The target is a DUF1659 domain-containing protein from Oscillospiraceae.

Target sequence: MDIEYLLKKSCISLEGQAFTTYGIAAVELRSRKTQFEITDVSLDKAFVSNLVKILNSSKIEICHFSEVVTDELNK

The starting binder, an antibody Fv: VH: QVQLVQSGAEVKKPGASVKVSCKAFGYTFTDDSIHWVRQAPGQGLEWVGWIQPQVGITNYAQKFQGRVTMTRDTSISTAYMELSRLRSDDTAVYYCARSLFIRLGGTIWGQGTMVTVSS VL: DIQMTQSPSSVSASVGDRVTIACRASESISNYLNWYQQRPGKAPQLLIYAASNRASGVPSRFSGSGSGTDFTLTINSLQPEDFATYYCQQSERHRLTFGGGTKLEIK

The prefixes H: and L: mark the binder's heavy and light chains, target residues carry no prefix, and numbering is sequential along each chain. The site spans strands bearing I12, L14, F19 and I38, a loop from T39 to D44, and a helical surface including V69, T70, L73 and N74. All structures and outcomes here are computed predictions, not assay measurements. Each variant is compared with the reference, the best design so far, initially the starting binder.

If we swap in H:N59W + H:I102R + L:N53Y + L:R95W, is the binder predicted to hold the target any differently?

Result: Yes, it loses much of its predicted hold. In the reference, H:N59 rests on L73, H:I102 lies against D40 and L43, and L:R95 hydrogen-bonds to the backbone of N74 and K75, while L:N53 only grazes Q17. The variant cannot be placed reliably, so its contacts offer no explanation.

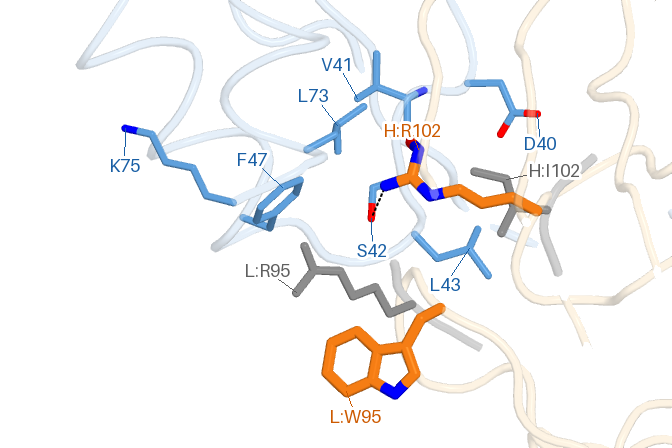
H:I102R and L:R95W near D40, L43, L73 and K75, with old side chains gray, new ones orange and target residues blue. Only one of the repeated predictions is pictured each time, with dashes for its possible hydrogen bonds; some don't hold up in repeat predictions, and the text doesn't count them.

What's the verdict on H:G56N + H:L100M + H:L104M + L:A50M?

Result: Neutral. Predicted binding is about the same, and the reference stays. H:M104 and L:M50 preserve the packing on L14 and F19 respectively, H:M100 eases away from L14, and H:N56 brushes T70. The H:V55 backbone gains a hydrogen bond to S66 while H:Q52 loses its bond to T39, so gains and losses may cancel.

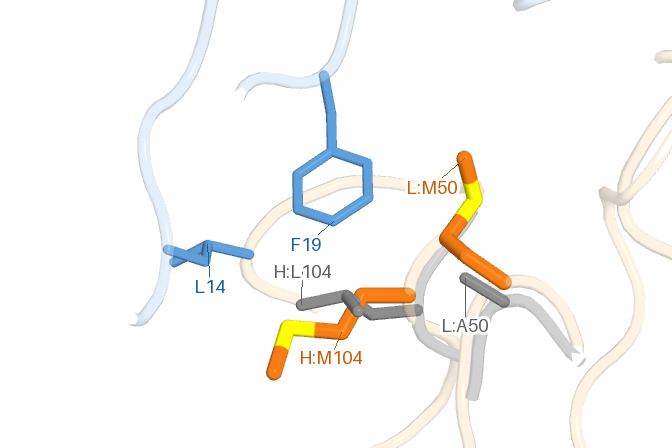
H:L104M and L:A50M beside L14 and F19.

How does predicted binding shift, if at all, with H:I57F?

Result: It shifts downward. This CDR-H2 isoleucine nestles among I38, S66 and V69, where strand meets helix. A phenyl ring may be too bulky there, though the variant yields no dependable structure to check.

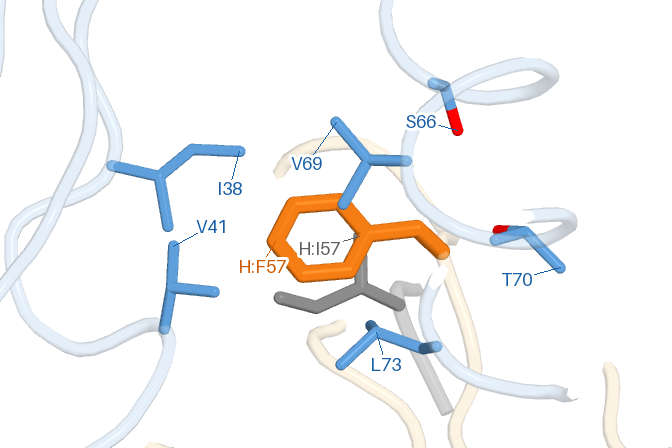
H:I57F among I38, S66, V69 and L73.

Is H:T58S + H:R103K bad news for binding?

Result: No, it's good news: predicted binding improves, and this variant becomes the reference. The backbone of H:T58 hydrogen-bonds to N74, and with serine it also reaches T70. H:K103 lies against L43 as the arginine does, and H:F101 gains packing on D40. Dropping threonine's methyl group may help CDR-H2 settle against the helix, but this variant cannot separate the two changes.

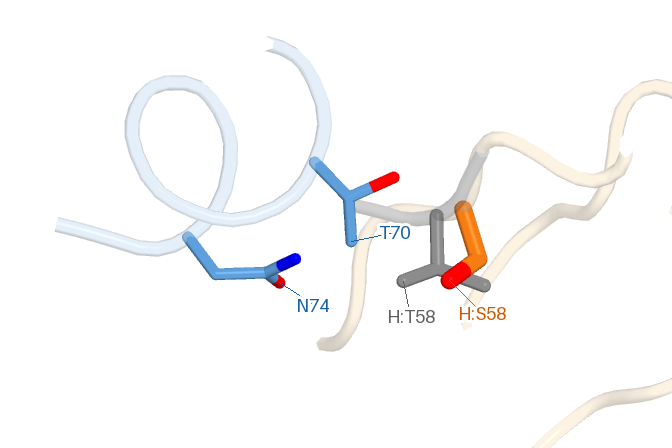
H:T58S beside T70 and N74.

With H:F101R, does the modelled binder hold on any differently?

Result: Yes, its predicted hold weakens. In CDR-H3, H:F101 touches I12, F19 and D40. Arginine keeps I12 and D40 and adds a salt bridge to the latter, but gives up F19. In this setting, the charge pair apparently fails to repay the lost aromatic contact.

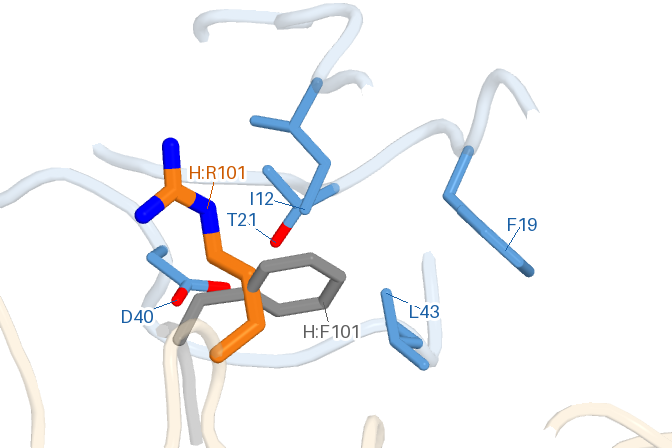
H:F101R with I12, F19, T21 and D40.

What's the verdict on H:F101L + L:N53D?

Result: Unfavourable, with weaker predicted binding. Leucine retains I12 and F19 but no longer reaches D40. In CDR-L2, L:D53 only skims Q17, like the asparagine it replaces. Either the smaller hydrophobic side chain or the added negative charge could be responsible.

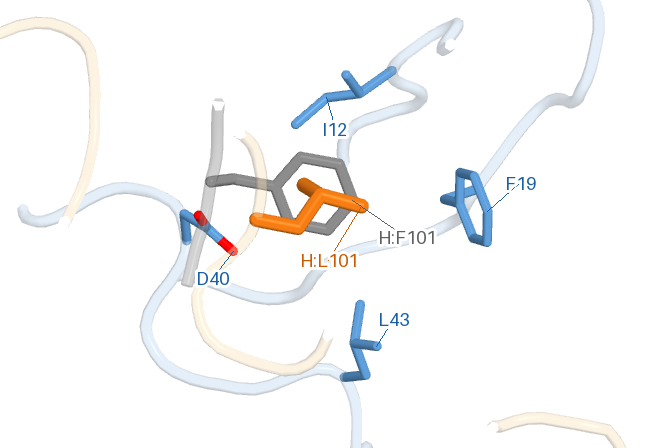
H:F101L with I12, F19, D40 and L43.

Can you tell how predicted binding shifts, if at all, with H:Q52L + H:I57L + H:S58T + L:A50S?

Result: It shifts downward. Leucine cannot make the side-chain hydrogen bond that H:Q52 offers the T39 backbone. H:L57 leaves I38 and S66 for T70 and L73, H:T58 lacks the backbone bond to T70, and L:S50 barely reaches F19, on which alanine rests. Any of these losses may contribute.

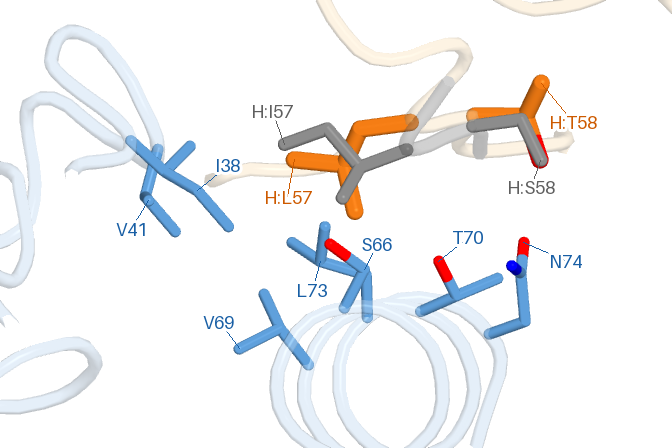
H:I57L and H:S58T near I38, V69, T70 and N74.

Is H:S58T on its own bad news for binding?

Result: Yes, predicted binding weakens. Restoring threonine keeps the backbone bond to N74 but drops the one to T70. Contacts from H:Q52 to T39, H:F101 to D40 and H:K103 to L43 also go, although others appear at F19 and Q17. This isolates a preference for serine, perhaps through its effect on how the whole binder sits.

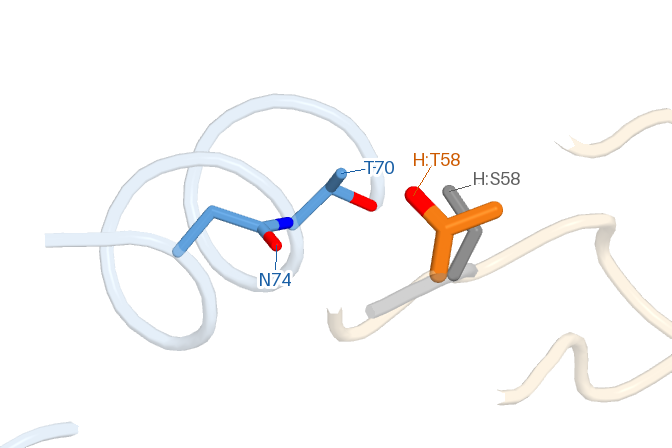
H:S58T beside T70 and N74.

If we swap in H:Q54E + H:S58T + H:I102F + H:K103S, does the predicted hold change?

Result: Yes, the binder is expected to hold less well. H:I102 packs against D40 and V41, with a backbone bond to D40, and H:K103 leans on L43. Neither replacement keeps a lasting contact, nor does the peripheral H:E54. Here H:T58 does bond to both T70 and N74, so the loosening of CDR-H3 from the target loop is a plausible cause.

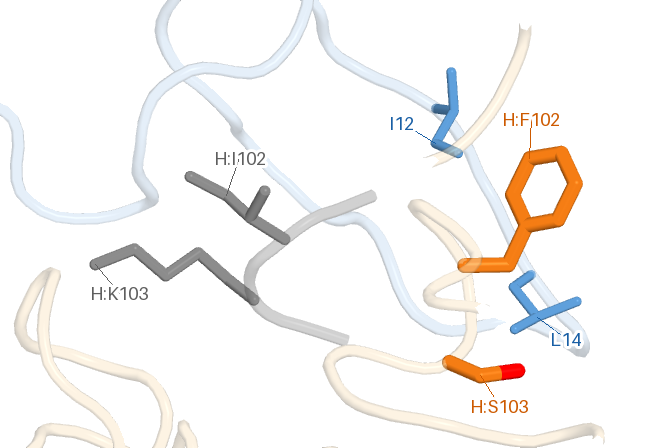
H:I102F and H:K103S near I12 and L14, with the old binder laid onto the new pose.

What's the verdict on H:S58D + L:Y32D + L:A50M + L:H94T?

Result: Unfavourable, with far weaker predicted binding. All the original residues touch the target: H:S58 at T70 and N74, L:Y32 at L43, L:A50 at F19 and L:H94 at L73. Putting a charge beside hydrophobic L43 could be costly, but the modelled complex is too uncertain to assign blame.

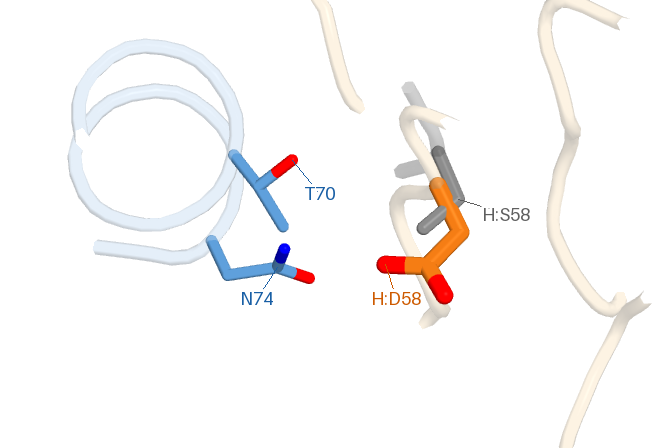
H:S58D beside T70 and N74.

How does predicted binding move, if at all, with H:Q52N + H:S58T + H:F101R + H:T107D?

Result: It moves sharply downward. H:N52 preserves the bond to the T39 backbone, but H:T58 loses T70, and H:R101 loses F19, this time with no salt bridge to D40. Neither H:T107 nor H:D107 steadily touches the target. The contacts do not fully explain so large a drop.

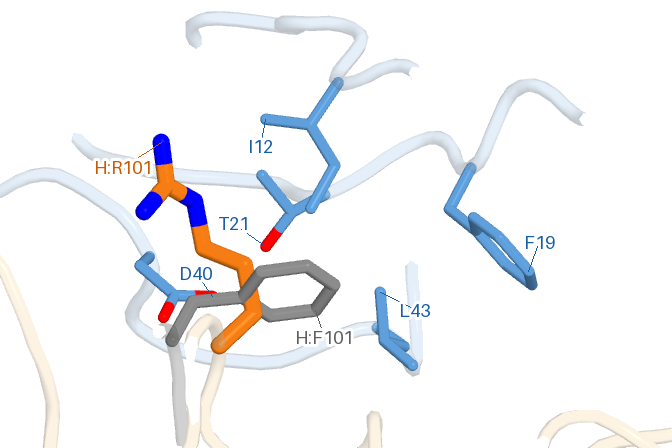
H:F101R near I12, F19, D40 and L43.

Would H:I57L alone be bad news for binding?

Result: Yes, the prediction is for weaker binding. Leucine keeps V69 and picks up V41, T70 and L73, but leaves I38 and S66, while CDR-H3 loses some packing on D40 and F19. Since the side chains are isomers, shape is the likely issue: branching next to the backbone may fit this spot better.

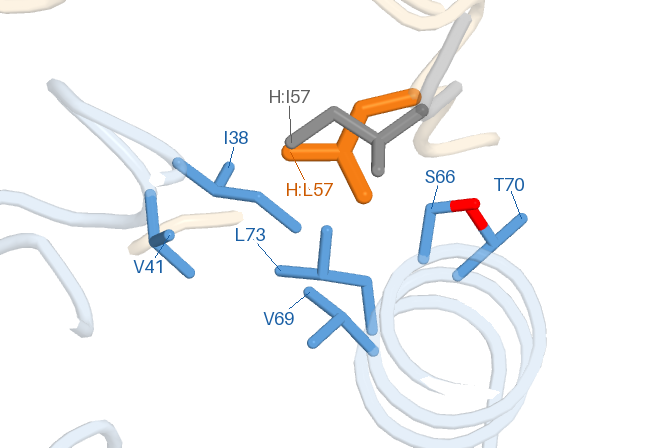
H:I57L among I38, V41, S66, V69, T70 and L73.

If we swap in H:K103F, does the modelled binder hold on any differently?

Result: Yes, it is predicted to hold on far better, and this variant becomes the reference. Where lysine meets only L43, phenylalanine spans L43 and F19, probably a better match for this nonpolar patch. Nearby, L:N53 gains a hydrogen bond to Q17, while H:F101, H:L104 and L:Y49 no longer lie against F19.

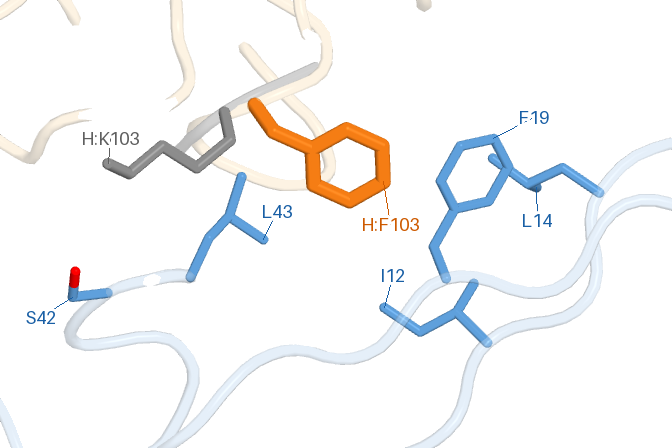
H:K103F with I12, L14, F19 and L43.

What's the verdict on H:Q54K + H:I57V + H:F101R + L:E92Y?

Result: Favourable: predicted binding improves, and all four changes enter the reference. Valine, branched like isoleucine, keeps I38, S66 and V69. H:R101 retains I12 and D40, adding a salt bridge to D40 and a hydrogen bond to T21, and H:F103 now reaches I12 too. Like their predecessors, H:K54 makes no lasting contact and L:Y92 only brushes L43.

H:F101R alone weakens predicted binding in the earlier background. With H:F103 covering F19, arginine may now add polar bonds without sacrificing that packing, although no single change can take the credit.

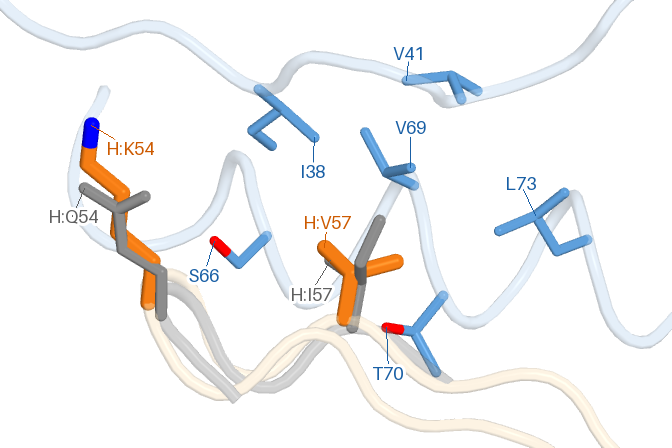
H:I57V and H:Q54K with I38, S66, V69 and T70.

Can you tell how predicted binding shifts, if at all, with H:V57H + H:S58H + H:F103I + L:Y92M?

Result: It shifts steeply downward. Bulky histidines replace small residues facing the helix, and H:F103I removes the ring that touches I12, F19, T21 and L43. L:Y92 has little contact to lose. Crowding and lost packing are plausible, but no trustworthy arrangement emerges to confirm either.

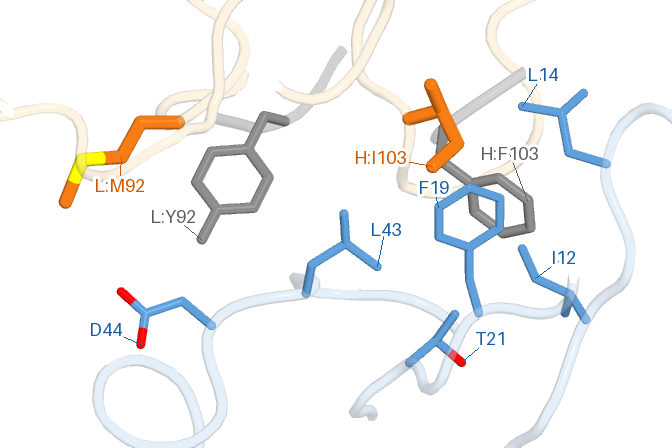
H:F103I and L:Y92M near I12, F19, L43 and D44.

Is H:S58N + L:A50G bad news for binding?

Result: Yes, predicted binding falls. H:N58 keeps the backbone bonds to T70 and N74, so those bonds alone guarantee nothing. L:G50 trades alanine's packing on F19 for a backbone bond to Q17. The missing methyl group, glycine's flexibility or the larger asparagine could each matter.

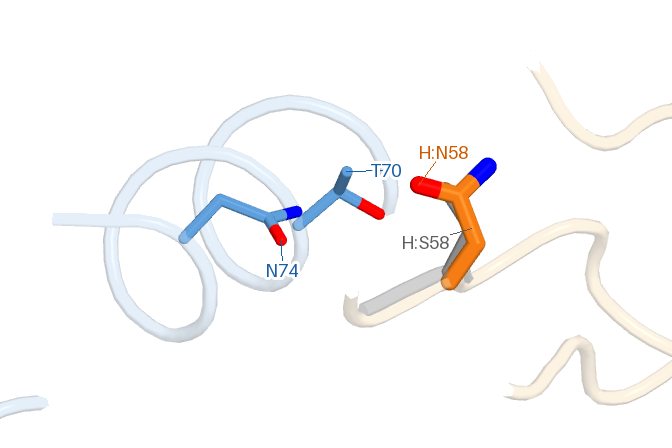
H:S58N beside T70 and N74.

With L:H94L, is the binder expected to hold the target any differently?

Result: Yes, its predicted hold is far weaker. This CDR-L3 histidine sits against F47 and L73 and hydrogen-bonds to the L73 backbone. Leucine cannot form that bond and merely grazes V41 and L73. The packing of H:W50 on L73 and the salt bridge from L:R93 to D44 also vanish, suggesting that histidine helps position its neighbours.

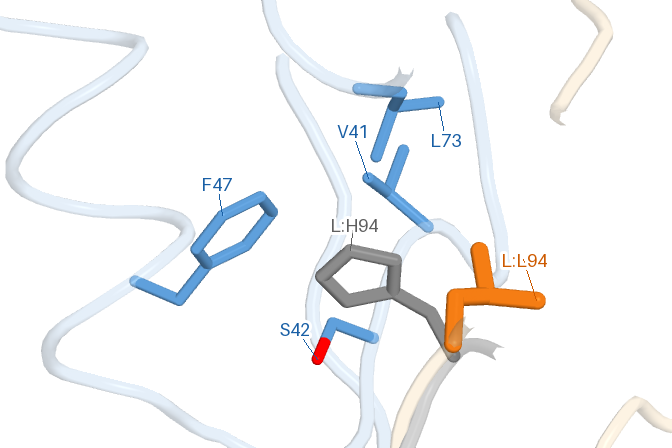
L:H94L with V41, S42, F47 and L73.

The best design overall carries H:Q54K + H:I57V + H:T58S + H:F101R + H:R103F + L:E92Y relative to the start, and is predicted to bind far better, with a confidently modelled interface.

Its sequence: VH: QVQLVQSGAEVKKPGASVKVSCKAFGYTFTDDSIHWVRQAPGQGLEWVGWIQPKVGVSNYAQKFQGRVTMTRDTSISTAYMELSRLRSDDTAVYYCARSLRIFLGGTIWGQGTMVTVSS VL: DIQMTQSPSSVSASVGDRVTIACRASESISNYLNWYQQRPGKAPQLLIYAASNRASGVPSRFSGSGSGTDFTLTINSLQPEDFATYYCQQSYRHRLTFGGGTKLEIK

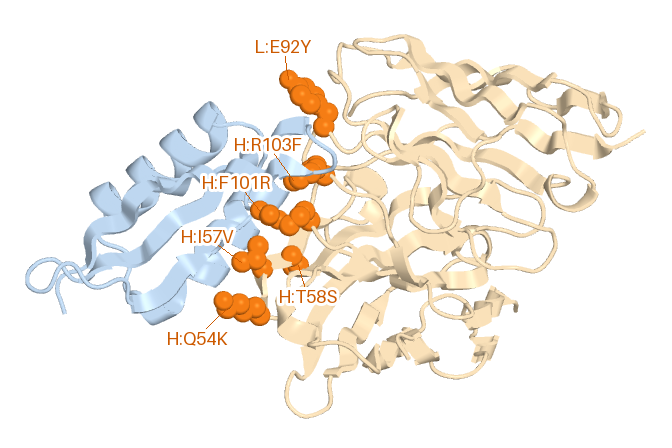
The whole final complex, with the target pale blue, the binder pale orange and side chains that differ from the start as orange spheres.

What does this target want from a binder? Across the strands and loop, the predictions favour an aromatic ring, H:F103, over I12, F19 and L43. Beside it, H:I102 holds D40 through packing and a backbone bond. H:R101 pairs with D40 and T21, but appears in an improved design only alongside H:F103; without that ring, phenylalanine is preferred to the arginine. H:Q52 bonds to the loop's backbone, while L:Y32 and L:A50 add cover on F19.

Along the helix, the predictions favour a compact, beta-branched hydrophobic residue, H:V57 or H:I57, followed by small H:S58, whose backbone meets T70 and N74. L:H94 supplies both a ring and a hydrogen bond at L73, with H:W50, H:N59 and L:R95 engaging the same end of the target. The changes to avoid are leucine or phenylalanine in place of H:V57, threonine in place of H:S58, and leucine in place of L:H94. More tentatively, the predictions favour adding polar bonds only where F19 stays well covered.